Side-chain swaps in a minibinder against glutathione transferase

The target is a glutathione transferase from Agaricomycetes.

Target sequence: MVVKLYGHPLATSGQRIQVILEELSVPYELITLSLKDQQHKTPEYLAHQPFGQLPYMDDDGSSCSRRARDVPKTARFEQAASVELSNFEAPVSQLAWEVRYKPMRGLTTIPEEALAYKTKLEGRIDAYDVMLSKTKFLAGDELTMVDLFHLPHGSFLEEQGFDFVSGESSRWPNVARWWKEISARPSWKKVVGSS

Starting binder sequence: SKEVELVIVVPSSFDPPEDQKATFKKQAKEFMEIVKDIIEDKGGNLSDDSKETLAALEELADRIDNSNDLSEIKVLFTFFIDYLLIFFKDNS

The predicted pose of the binder on its target:
Amino acid sequence: MVVKLYGHPLATSGQRIQVILEELSVPYELITLSLKDQQHKTPEYLAHQPFGQLPYMDDDGSSCSRRARDVPKTARFEQAASVELSNFEAPVSQLAWEVRYKPMRGLTTIPEEALAYKTKLEGRIDAYDVMLSKTKFLAGDELTMVDLFHLPHGSFLEEQGFDFVSGESSRWPNVARWWKEISARPSWKKVVGSS
Amino acid sequence: SKEVELVIVVPSSFDPPEDQKATFKKQAKEFMEIVKDIIEDKGGNLSDDSKETLAALEELADRIDNSNDLSEIKVLFTFFIDYLLIFFKDNS
Repeated sequence: MVVKLYGHPLATSGQRIQVILEELSVPYELITLSLKDQQHKTPEYLAHQPFGQLPYMDDDGSSCSRRARDVPKTARFEQAASVELSNFEAPVSQLAWEVRYKPMRGLTTIPEEALAYKTKLEGRIDAYDVMLSKTKFLAGDELTMVDLFHLPHGSFLEEQGFDFVSGESSRWPNVARWWKEISARPSWKKVVGSS
Repeated sequence: SKEVELVIVVPSSFDPPEDQKATFKKQAKEFMEIVKDIIEDKGGNLSDDSKETLAALEELADRIDNSNDLSEIKVLFTFFIDYLLIFFKDNS
């Protein structure tokens, strides 16, 4: 199988997919759409490439553990996935809109809205810290992709100087312990190094 | 056999939200057609693990198609790609 990933290397949605590919040890080519040169292609062009034939694949002996990739068939996985969606991805995206993407488009950050989104996220990370006080990872005591899906936006938060995951504030010690472990994975280091 | 190319497109954050949502939805549907072709080529014969992965793929594709929230679609698409790659690895 040959994977071609079209996107910007700093785009969080693309980085989420890159982490999956790296954890699975699936070879891929990142094809950068340059925002500077406005050379990004229409999504319809790229999405119209059909699969021809599937590659022959041996049963797996790869470096990426299938257990780290296994679909958990438990209510705990479904709970952790719902938590990531509603309590992390959504509020971080709202904060990123105000503090990163609006300025990139020449728009002015509304400080009251940025503060409201930051305050909302603080309450959500409080809940994360409680969950992580009970288990090593979000879906239990074993790492899953649910944990790793937090890496792009968590790195954005650190880059912007927020202390949700770094441990500097000491408010969220279990989040800090968890973040230190997941952000050290070779898969993520390769994703951030490939940009 | 010929080499198979999987093309994954991540819409630019500068694209209008409706265009971004449409791109994710279209890709999920196209990938599910490929999954159906693989199942057909195997005569419907899937391992228990692949049946569970398929059920997850079907649910995620349906939720992507019915969502109007770009952040939700982005998260669901990430899980969808994860299950999709597992399914291909096990069945190709």

However plausible they look, the structures and binding effects here are all computed, not measured.

1. The first mutant is I8T. The binder's Ile8 sits in a strand, making backbone hydrogen bonds to target Lys4 and Tyr6 and resting against Leu5 and Ile17. With this swap, predicted affinity drops steeply, and the starting sequence remains the working design. No reliable pose emerges; threonine is probably too small and polar for this hydrophobic patch.

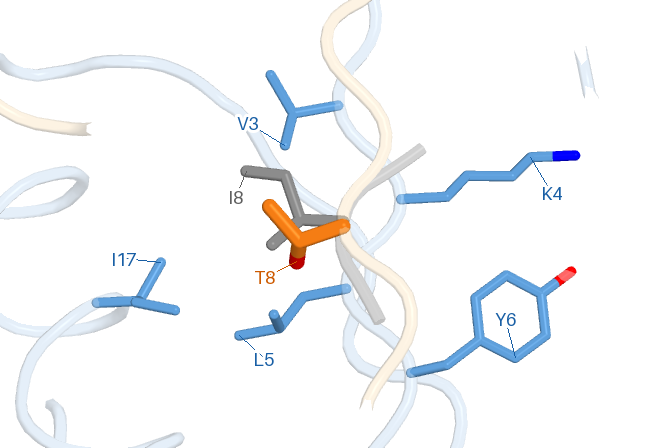
I8T overlaid on the earlier pose near target Leu5 and Ile17, with the old side chain gray, the new one orange and target residues blue. In every panel, a dashed line is a polar contact in that particular model; a bond that most other predictions lack is treated as absent in the text.

2. Y83F removes the hydroxyl from the binder's Tyr83, which lies against target Phe77 from the third helix. The modelled interface is far worse than the working design's. The complex is too uncertain to interpret, but since the ring is retained, the hydroxyl presumably matters.

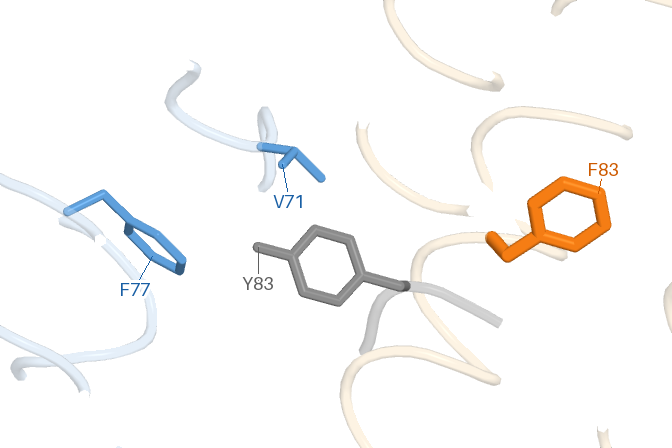
Y83F on the earlier pose, beside target Val71 and Phe77.

3. F79V and I81R both alter the third helix. The binder's Phe79 contacts target Phe77, Ala81, Val146 and Phe149, while its Ile81 grazes target Ile17. Prediction places the pair far below the working design, without a dependable pose. Lost hydrophobic bulk or a charge beside a nonpolar surface could be responsible.

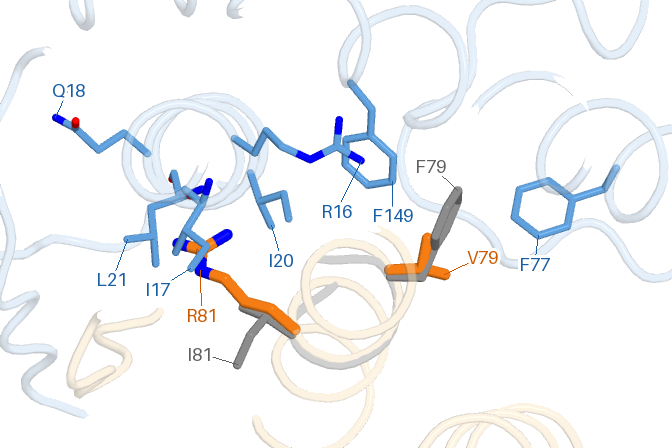
F79V and I81R on the earlier pose, with target Ile17, Phe77 and Phe149.

4. This mutant combines D15E, at a loop position with no lasting target contact, with Y83F, next to target Phe77. Expected affinity falls sharply. The binder's placement is uncertain, and because Y83F was just as clearly harmful alone, this says little about D15E.

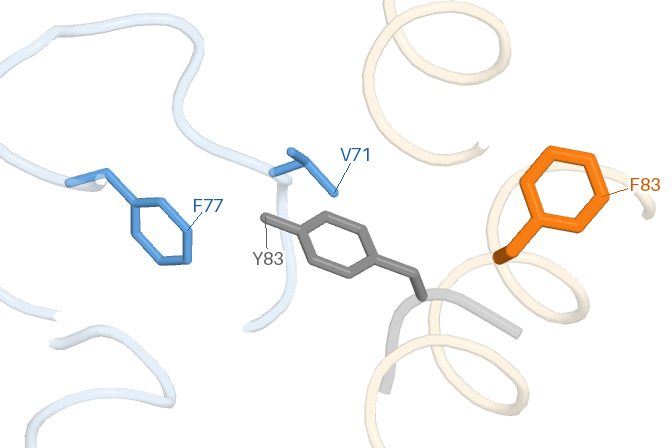
The Y83F swap of this pair on the earlier pose, near target Val71 and Phe77.

5. I38F enlarges a first-helix residue that makes no sustained contact with the target. The predicted interface is far better, and this mutant becomes the working design. The new phenylalanine also stays off the target, while the pose shifts and binder Glu5 stops packing against target Lys4. The contacts don't explain the gain; altered packing within the binder is one possibility.

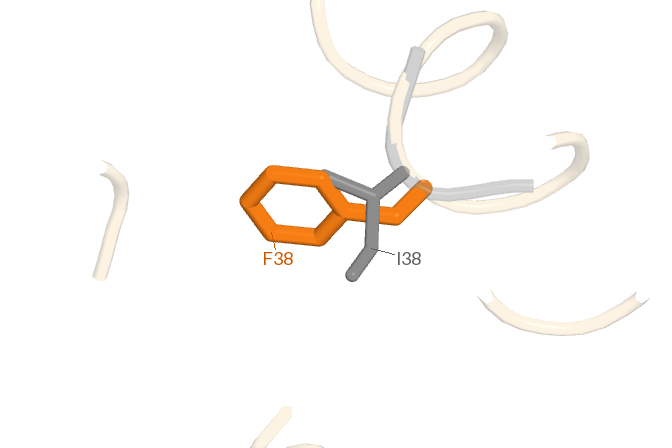
I38F with the old binder overlaid on the new pose and no target residue near enough to draw.

6. Next come V10F and V75L. The binder's Val10 hydrogen-bonds to the backbone of target Tyr6 and sits against Ser13 and Gly14; its Val75 meets target Leu85. The pair is computed to rank far below the working design. Both positions keep their partners, but the pose moves and the new ring reaches target Leu5 and Ile17. Target Ile17 now touches binder Thr78 and Ile81 and loses binder Ile8, suggesting that the ring crowds out a useful contact, though V75L may contribute.

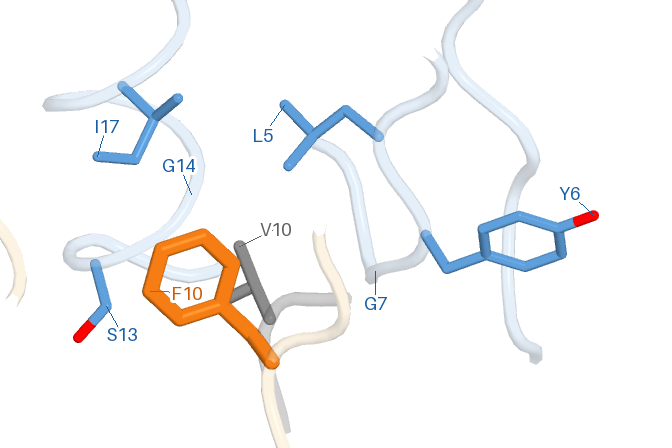
V10F among target Leu5, Ser13, Gly14 and Ile17.

7. I8E and F79M change the strand residue facing target Leu5 and Ile17 and the helix residue facing target Ala81, Val146 and Phe149. Predicted affinity plunges, and no trustworthy pose remains. Given I8T, a charge in that hydrophobic patch is the likelier culprit, although neither swap is isolated here.

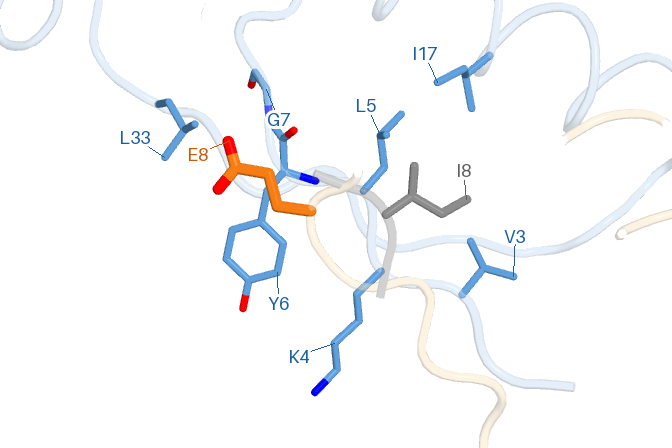
I8E on the earlier pose, near target Val3, Leu5 and Ile17.

8. I81F is paired with K89Y. The binder's Ile81 only brushes target Ile17, and its Lys89 hydrogen-bonds to the backbone of target Leu24. The interface is expected to be far worse than the working design's. The phenylalanine contacts target Ile17 and Leu21, the tyrosine merely skims target Leu24, and binder Ile8 again loses target Ile17. Crowding, the missing hydrogen bond or both may be to blame.

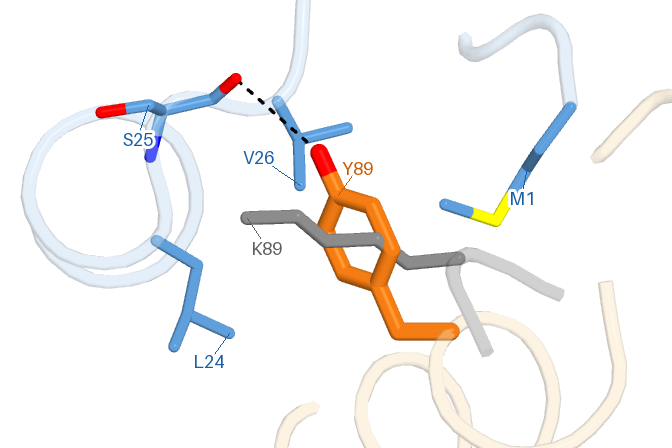
K89Y beside target Met1, Leu24, Ser25 and Val26.

9. D15W and S71F put aromatic rings at a loop position lightly touching target Lys41 and a third-helix position lightly touching target Leu85. Modelling puts this mutant far below the working design. With no credible pose to inspect, excess bulk at either site is only a guess.

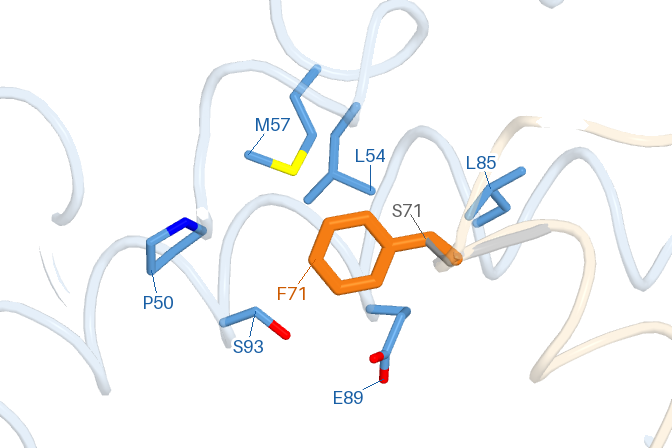
S71F on the earlier pose, near target Leu85, Glu89 and Ser93.

10. F79M and F88V replace two binder rings, the first against target Ala81, Val146 and Phe149, the second against target Met1. Predicted affinity climbs, and both swaps enter the working design. In a shifted pose, the methionine touches target Phe77 and Ala81, the valine keeps target Met1, and binder Glu5 regains its packing with target Lys4. A smaller side chain seems sufficient at position 88, but neither swap can be credited alone.

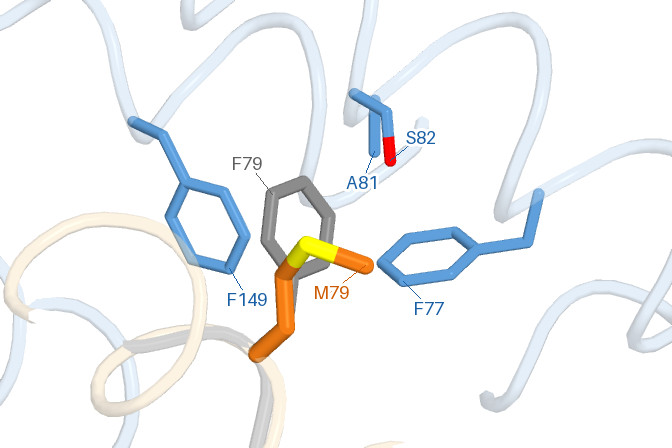
F79M with the old binder overlaid on the new pose, near target Phe77, Ala81 and Phe149.

11. V9I comes with T53I. The binder's Val9 lies against target Tyr6 and Tyr45, while its second-helix Thr53 has no consistent target partner. The computed interface is far worse than the working design's. The pose moves, position 9 loses target Tyr45, and position 53 still makes no regular contact. The extra carbon may fit poorly on the strand, or T53I may disturb the binder itself.

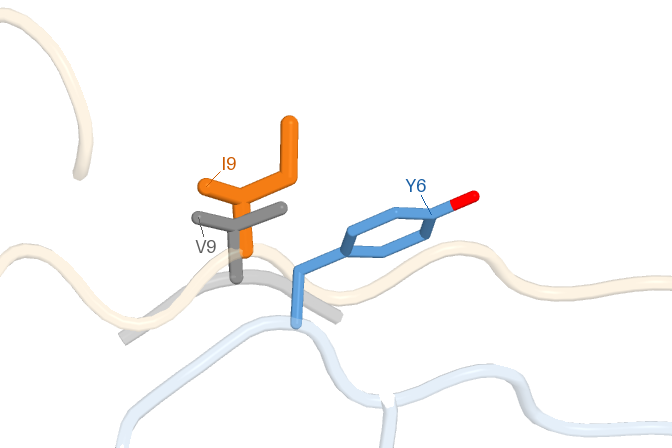
V9I beside target Tyr6, with the old binder overlaid on the new pose.

12. S13P changes a loop serine that makes a backbone hydrogen bond to target Arg105, and M79F restores the ring where methionine meets target Phe77 and Ala81. Prediction ranks the pair above the working design, so both are kept. The proline contacts target Tyr101, and the ring reaches target Val71, Ala81, Ser82, Val146 and Phe149. As the pose adjusts, binder Phe14, Ser71 and Val75 gain target Tyr101, Ala90 and Ser82, respectively. A stiffer loop and fuller packing could both help.

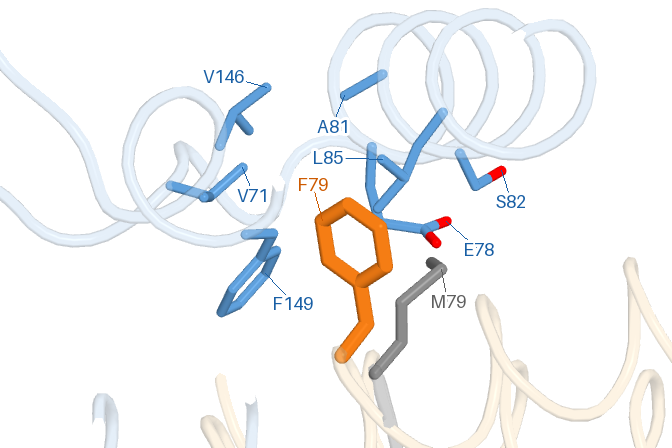
M79F among target Val71, Ala81, Ser82, Val146 and Phe149.

13. L6K alters a strand leucine that touches target Met1 and pairs with the backbones of target Val2 and Lys4. Modelled affinity falls a long way. The lysine keeps target Met1 and reaches Pro50 and Phe51, but the binder shifts, and its positions 4 and 6 both lose their hydrogen bonds to target Val2. The charged side chain probably unsettles this end of the strand pairing.

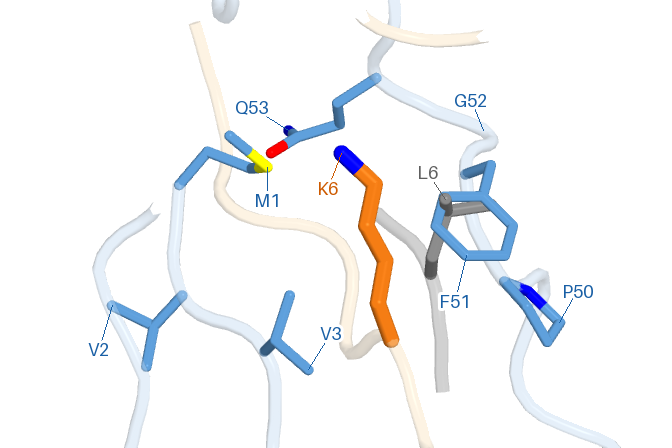
L6K near target Met1, Val2, Pro50 and Phe51.

14. S71K lengthens a binder serine that now sits against target Glu89 and Ala90. The predicted interface is worse than the working design's. The lysine forms a salt bridge with target Glu89 and a hydrogen bond with Ser93, and binder Thr78 gains one to target Arg16. However, the pose shifts: binder Pro13 and Phe14 lose target Tyr101, and binder Asp82 loses target Phe149. The lost packing apparently outweighs the new polar bonds.

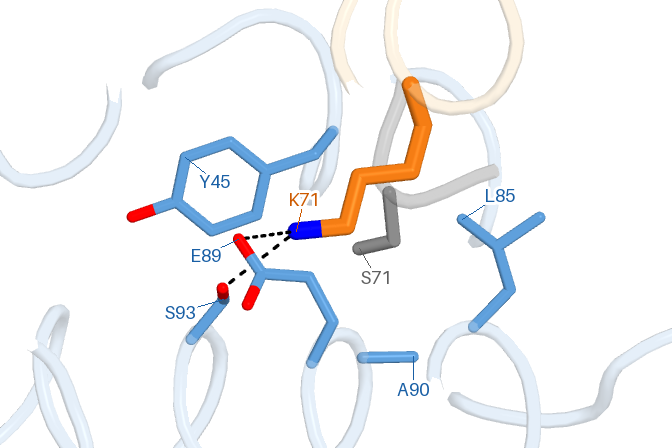
S71K beside target Glu89, Ala90 and Ser93.

15. D15L replaces the binder's loop aspartate, now in glancing contact with target Gln38. It is computed to be about level with the working design and is not kept. The leucine contacts target Leu35, Gln38 and Gln39, perhaps too peripherally to matter.

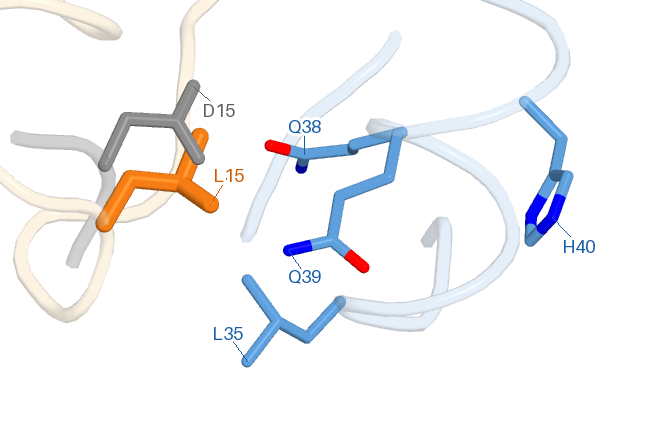
D15L near target Leu35, Gln38 and Gln39.

The best design is mutant 12, which differs from the start by S13P, I38F and F88V. It is predicted to bind far better than the start, with a confidently modelled interface.

Final sequence: SKEVELVIVVPSPFDPPEDQKATFKKQAKEFMEIVKDFIEDKGGNLSDDSKETLAALEELADRIDNSNDLSEIKVLFTFFIDYLLIFVKDNS

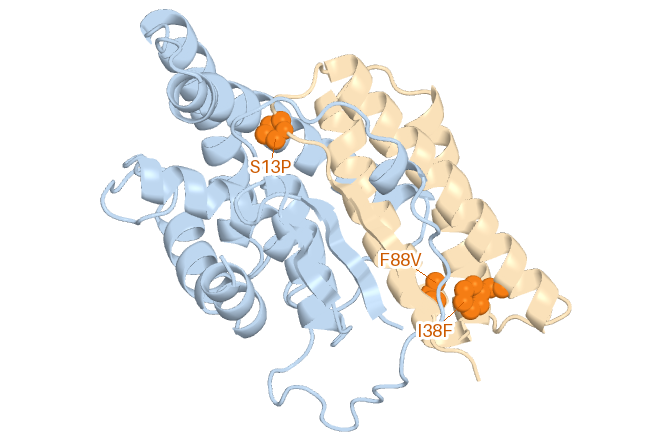
The whole final complex, with the target pale blue, the binder pale orange and the side chains changed by S13P, I38F and F88V as orange spheres.

The predictions favor a binder strand, positions 4 to 10, paired with the backbone of target Val2, Lys4 and Tyr6. Its preferred side chains are aliphatic: Leu6, Val9, Val10 and especially Ile8, which meets target Leu5 and Ile17.

On the binder's third helix, they favor hydrophobic bulk at 79 (phenylalanine in the best design, though methionine is tolerated), tyrosine at 83 and serine over lysine at 71. Val88 suffices against target Met1, and binder Lys89 supplies a hydrogen bond to target Leu24. Elsewhere in the binder, Pro13 and Phe14 cover target Tyr101, and Phe38 helps without steady target contact.

They argue against polar or charged side chains at binder positions 6 and 8 and, less certainly because those swaps came in pairs, against extra bulk at 9, 10 and 81. They also disfavor a new salt bridge that comes at the expense of existing packing.